The target is ferredoxin reductase from Hyphomicrobiales.

Target sequence: MNASPVIAPQPERLIWQIATVVAITTETPRVKLFRLKPADWHGFTAGQHVDVRLTAPDGYQAERSYSIGSAPDDSGTIELAIDLIDDGEVSPFFHEVVEVGDEIEVRGPIGGHFIWRAEDGGPLLWIAGGSGLVPLMSMLRHRAATAPEIPAALIYSARRREDLIWCDELLQHAARDPNFTLFATLSREAAPGGGVCHAGIRHGRIDRDLVDAALARLPSAPKTTFICGSNPFVGAASTFALDAGLPFASIRAERYGG

Starting minibinder sequence: YRIEFPLANGETVSAELASTPENRSEIRAQYNRLYDILQAAIEKVENPEIKKEIEKLVFSMGNEPTEEQLEEVMRLFRL

Every statement about binding here comes from a prediction of the interface, so structures and outcomes alike are computed rather than measured.

What happens when the first round makes the change G62->E in a binder loop? Predicted affinity falls, and the starting design remains the baseline, the best design so far and the one on which the next change is made. The glycine only grazes target N231 and R255, and with glutamate the binder cannot be placed with confidence. A long, charged side chain may be hard to accommodate this close to the target.

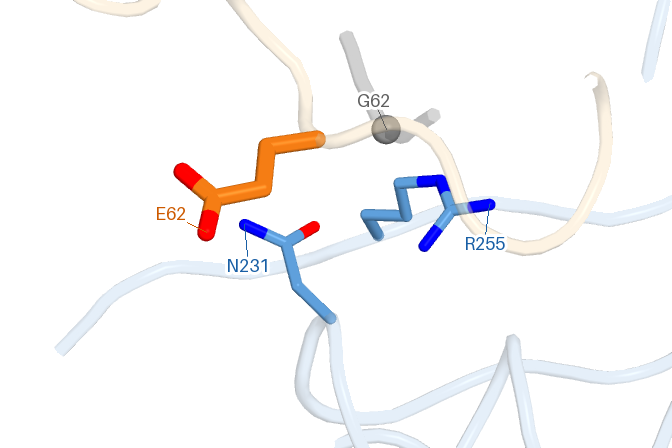
G62->E beside target N231 and R255, with the old side chain in gray, the new one in orange and target residues in blue. Here and below, any dashes link polar atoms that lie close in one sampled model; a bond that most other predictions lack is treated as absent in the text.

How does the binder fare with R28->A in helix 1? Predicted binding is reduced, so arginine stays. R28 rests against target H49, hydrogen bonds to it and forms a salt bridge with target E254. The variant yields no reliable model of the complex, but a methyl group offers neither the reach nor the charge for those interactions, which probably accounts for the loss.

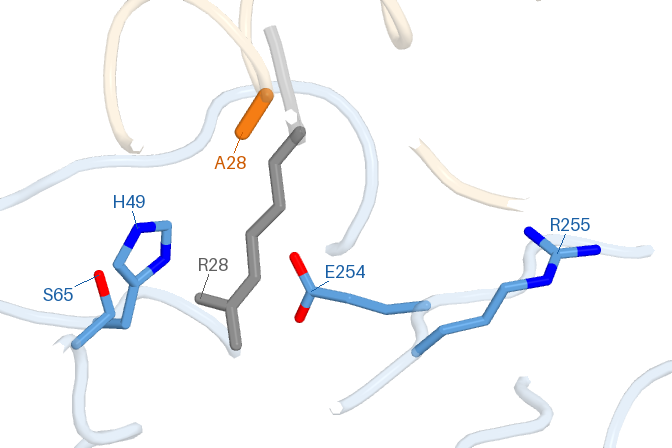
R28->A with target H49, S65, E254 and R255.

What follows from F59->M/N63->A, in helix 2 and the loop after it? Predicted affinity is lower, and neither change is kept. Binder F59 lies among target S238, L242, F248, I251 and A253, with a backbone hydrogen bond to target R255, which binder N63 also touches. How the variant sits is uncertain. Flexible methionine may fill this largely nonpolar patch less well than a ring, but the round cannot separate that from the loss of asparagine.

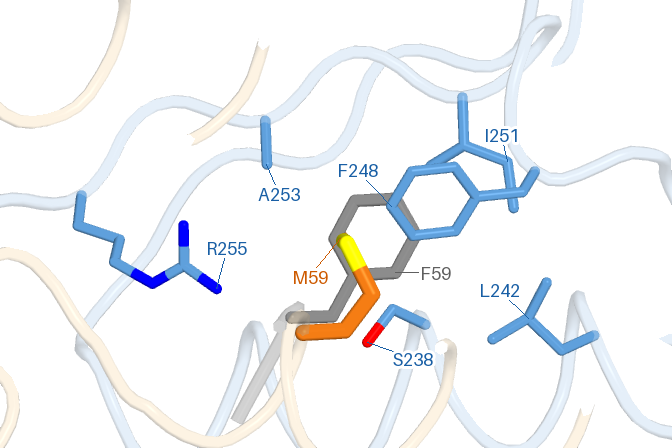
F59->M among target S238, L242, F248, I251, A253 and R255.

What does Y35->H do in helix 1? Predicted affinity rises, and H35 enters the baseline. Tyrosine contacts target H113 and F248 and hydrogen bonds to the backbone of target I251. Histidine keeps only the F248 contact, while binder R28 gains packing against target E254. The smaller ring may let the helix settle more comfortably, although the contacts alone do not establish why giving up a hydrogen bond pays.

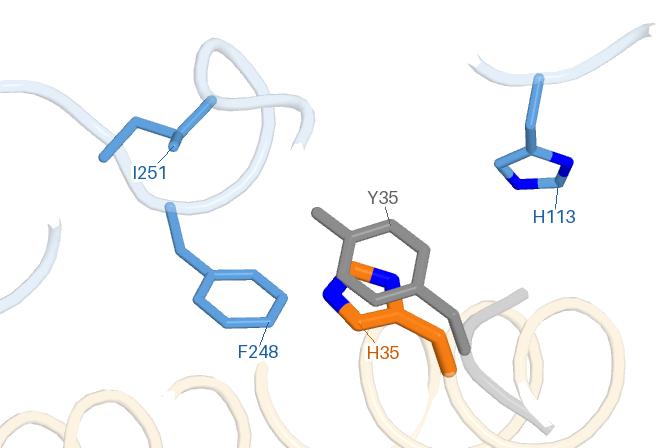
Y35->H with target H113, F248 and I251.

Does V58->L in helix 2 make a difference? Predicted affinity decreases, and valine is retained. Both side chains lie against target F248, so the contacts do not explain the result. Leucine is longer and branches farther from the backbone, and it may fit less neatly beside that ring.

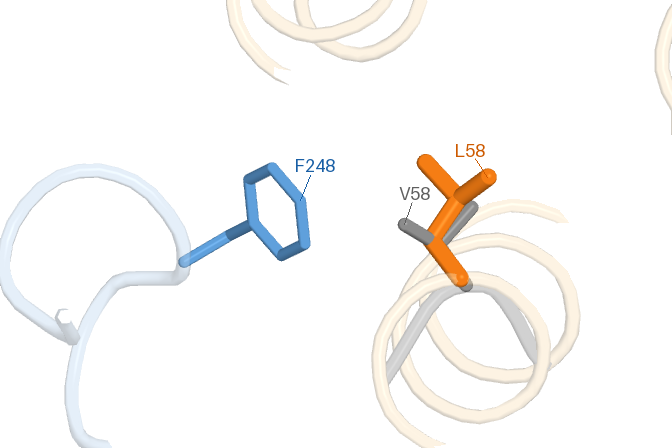
V58->L next to target F248.

What is the effect of N32->M in helix 1? The variant has lower predicted affinity and is set aside. Methionine touches target H113 just as asparagine does, but a hydrogen bond from binder D36 to that histidine disappears. The larger, nonpolar side chain may disturb a polar arrangement around H113.

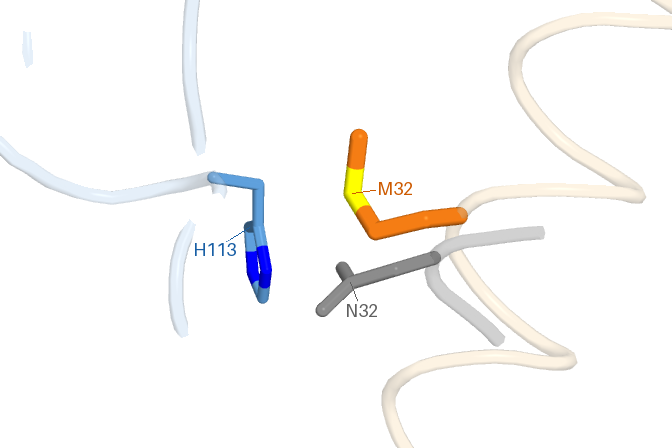
N32->M next to target H113.

How does a charge reversal in helix 1, R24->E, turn out? Predicted binding is improved, and E24 joins H35 in the baseline. The arginine, which lies near the likewise positive target R64 in the starting design, only skims target G257 and G258 going into this round. Glutamate settles against target R64 and S65, making a salt bridge with the former and a hydrogen bond to the backbone of the latter.

Next door, binder S25 gains hydrogen bonds to target H49 and S65 and contact with target I110, though binder R28 stops packing against H49. The gain plausibly reflects better seating of this whole stretch of helix, and need not come from charge alone.

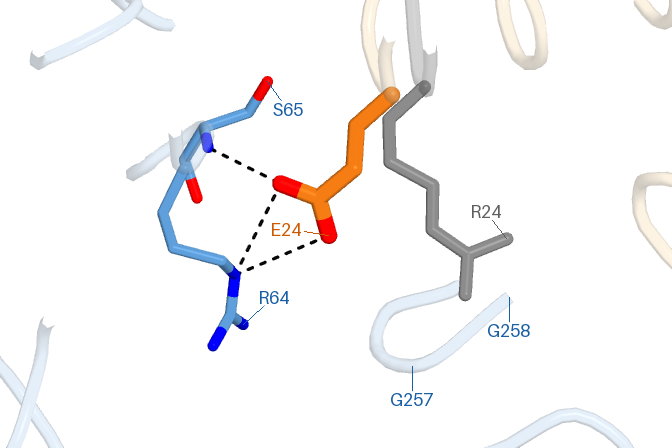
R24->E with target R64, S65, G257 and G258.

What about N32->I, a branched side chain in helix 1? Predicted affinity falls, so N32 stays. Contact with target H113 persists, but others shift. Binder E24 gains a hydrogen bond to target S65 as binder S25 loses its own, E24 stops packing against target R64, and binder R28 moves its packing from target E254 to H49. Together with the methionine result, this suggests that a small polar residue suits the position better than a hydrophobic one.

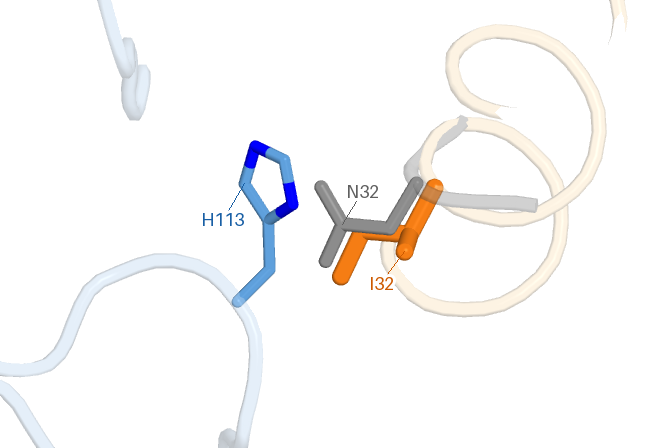
N32->I next to target H113.

How does the binder respond to G62->S in the loop? Predicted binding is essentially unchanged, and the baseline keeps glycine. In the current model the G62 backbone hydrogen bonds to target N231. Serine only brushes target N231, R255 and G258, while binder R28 regains packing against target H49. The position appears to tolerate a small neutral side chain more readily than the glutamate tried on the starting design.

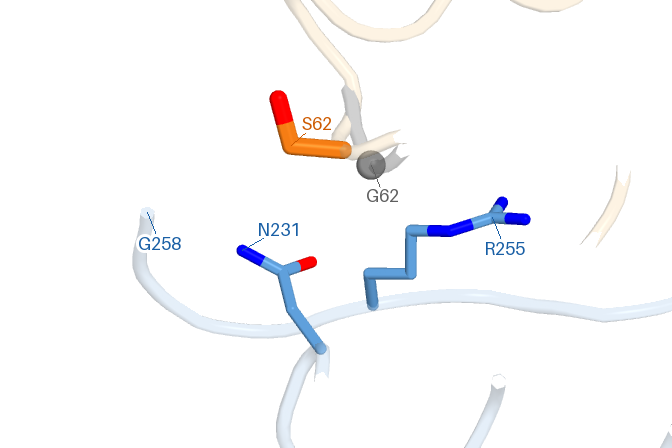
G62->S with target N231, R255 and G258.

What comes of I42->W in helix 1? Predicted affinity falls sharply, and the change is dropped. Isoleucine sits against target F248, whereas the tryptophan variant has no dependable placement on the target. A likely reading is that the bulky indole cannot fit in a space suited to isoleucine, even though both are hydrophobic.

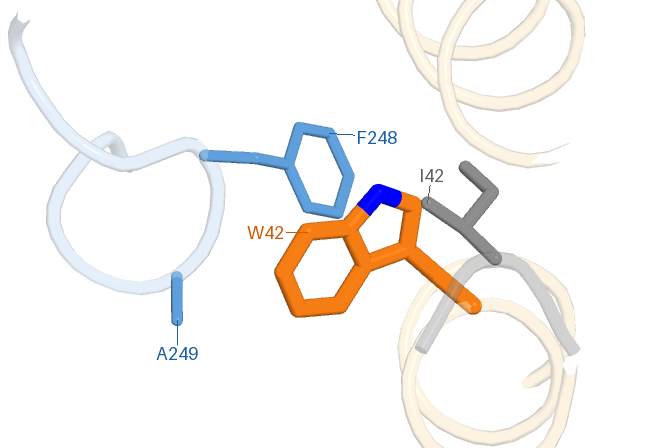
I42->W with target F248 and A249.

Where does S25->T/K56->N, spanning helices 1 and 2, leave the design? Predicted binding is reduced, and the baseline stands. Serine hydrogen bonds to target H49, D51 and S65 and touches I110, while threonine holds on to D51 alone. Lysine lies along target T239 and forms a salt bridge with D243, which asparagine trades for a hydrogen bond to T239.

Binder E24 and R28 also lose packing against target R64 and E254, respectively, though E24 gains a hydrogen bond to target S65. Threonine's extra methyl may crowd the polar network, but neither change is tested alone.

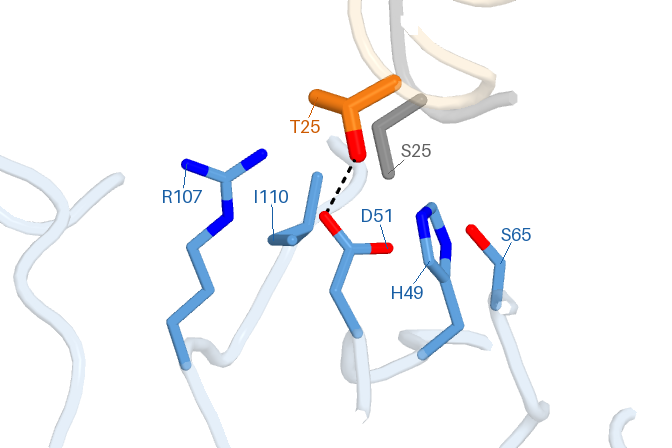
S25->T among target H49, D51, S65, R107 and I110.

What does a round with E24->N show? Predicted affinity decreases, leaving glutamate in place. Binder E24 engages target R64 and S65 through packing, a salt bridge and a hydrogen bond to the backbone, whereas asparagine hardly reaches either residue. It is both shorter and neutral, so this comparison alone cannot tell length from charge, although the lost packing points toward length.

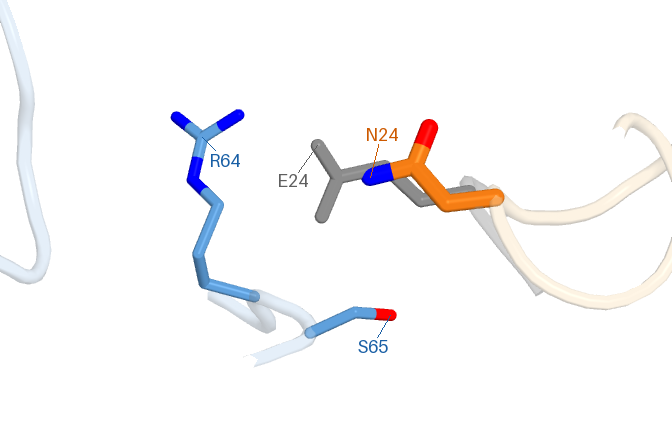
E24->N with target R64 and S65.

How does Y31->R in helix 1 compare with the baseline? Predicted affinity is higher, and R31 is carried forward. Tyrosine leans on target R255 and hydrogen bonds to it, while arginine puts a positive charge near that positive residue, which is ordinarily unfavorable. Elsewhere, binder N63 gains a hydrogen bond to the R255 backbone and binder R28 loses its bond to target H49. The contacts of R31 do not explain the gain, though an adjustment of the loop may contribute.

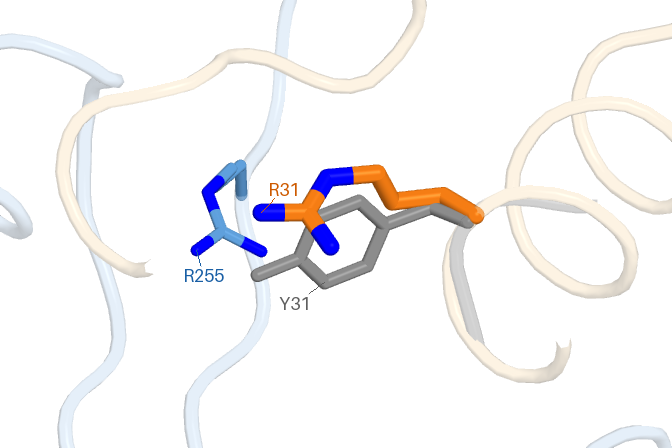
Y31->R next to target R255.

What results from A15->G/M74->R, in the binder's strand 2 and helix 3? Predicted affinity increases, and both changes pass into the baseline. Neither position makes lasting contact with the target before or after, so the interface offers no explanation. An indirect effect on the binder's fold or overall charge is possible, and the credit cannot be assigned to either change.

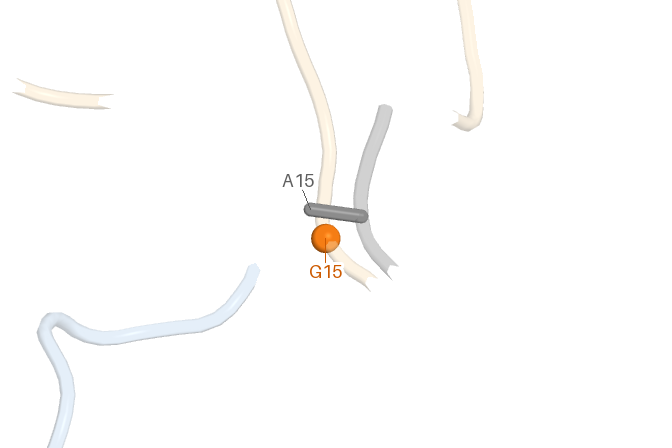
A15->G, with no target residue near enough to be drawn.

What happens with E24->Q in helix 1? Predicted affinity holds about level, and E24 remains. Glutamine lacks the salt bridge but preserves the packing against target R64 and S65 and the hydrogen bond to the S65 backbone. Set beside the shorter asparagine, it suggests that a polar side chain of suitable length matters more here than negative charge.

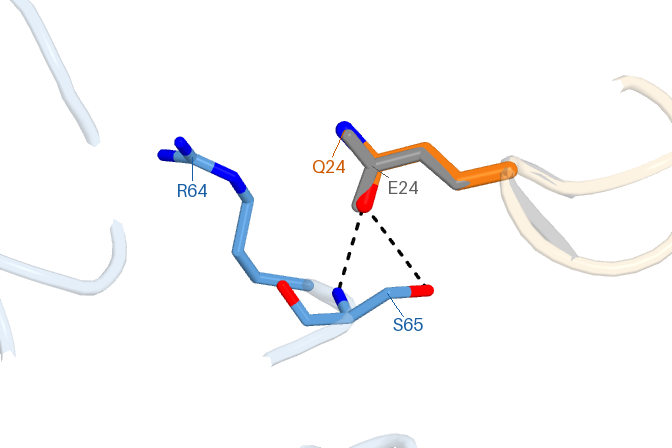
E24->Q with target R64 and S65.

How does D36->Y/K56->N, in helices 1 and 2, play out? Predicted binding is about unchanged, and the pair is not adopted. Aspartate has only a glancing contact with target H113, while tyrosine lies against it and forms a hydrogen bond. Asparagine gives up lysine's salt bridge to target D243 and scarcely meets T239 and L242, though binder K52 now touches D243. A gain at one site may offset a loss at the other, or both changes may matter little.

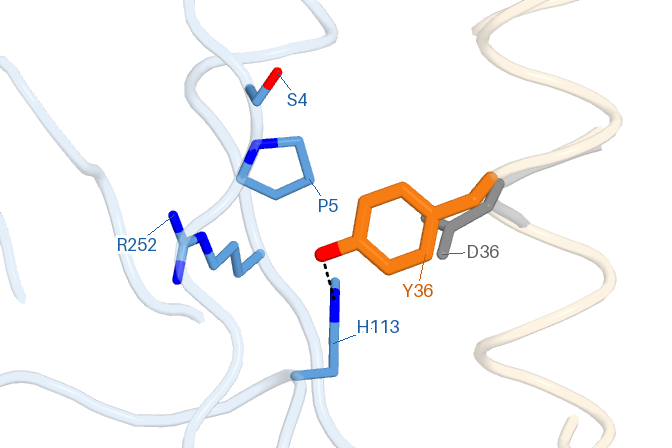
D36->Y with target S4, P5, H113 and R252.

What is the outcome of E55->F in helix 2? Predicted affinity is far lower, so glutamate is kept. Both residues rest on target L242 and F248, and the contacts therefore do not account for so large a drop. Those nonpolar partners might seem to invite phenylalanine, but a rigid ring may fit poorly where glutamate can lay its methylene groups on the surface and turn its charge toward water.

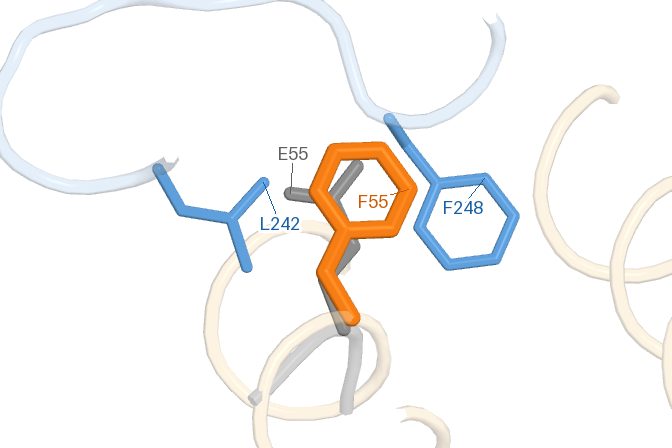
E55->F with target L242 and F248.

Does E43->M in helix 1 alter the prediction? Predicted affinity stays much the same, and so does the baseline. Neither glutamate nor methionine keeps a consistent contact with the target, which fits a position that contributes little to the interface.

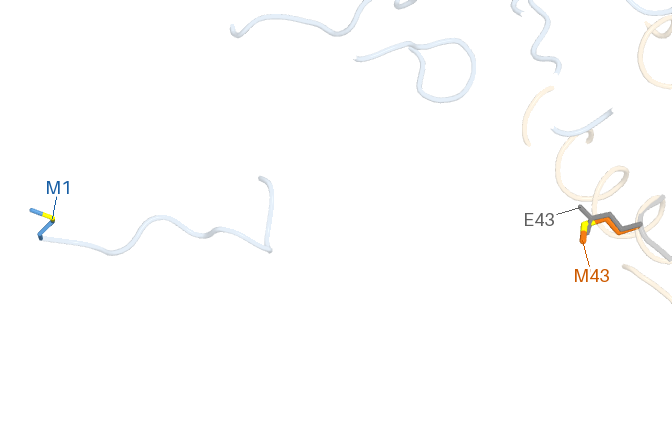
E43->M with target M1.

The best design overall carries A15->G/R24->E/Y31->R/Y35->H/M74->R. Its predicted affinity is far higher than that of the starting design, and its interface is modelled with confidence.

Final minibinder sequence: YRIEFPLANGETVSGELASTPENESEIRAQRNRLHDILQAAIEKVENPEIKKEIEKLVFSMGNEPTEEQLEEVRRLFRL

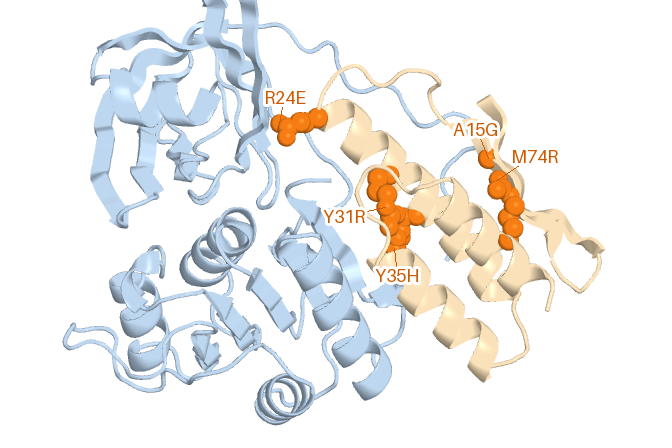
The whole final complex, with the target in pale blue, the binder in pale orange and the side chains that differ from the start as orange spheres.

The predictions favor a binder that covers the nonpolar patch around target F248 with closely fitted side chains. Binder H35, Q39, I42, E55, V58 and F59 surround that ring, and F59 extends to target S238, L242, I251 and A253. Histidine is preferred to tyrosine at binder position 35, and compact branched residues suit 42 and 58. The aromatic ring at 59 seems worth keeping, although it is replaced only as part of a pair. Extra bulk is the thing to avoid here, since leucine at 58 lowers predicted affinity, and tryptophan at 42 or phenylalanine at 55 lowers it greatly.

On the polar part of the site, the predictions favor glutamate or glutamine at binder position 24 to reach target R64 and S65, and arginine at 28 to pair with target E254. Asparagine at 32 does better beside target H113 than methionine or isoleucine. Serine at 25 fits among target H49, D51 and S65, and lysine at 56 pairs with target D243, though the evidence for both comes from combined changes.

Near target N231 and R255, the binder's S60, M61 and N63 make hydrogen bonds involving backbone atoms, and the predictions favor glycine or serine over glutamate at loop position 62. They also favor binder R31 and the G15/R74 pair, for reasons the contacts leave open.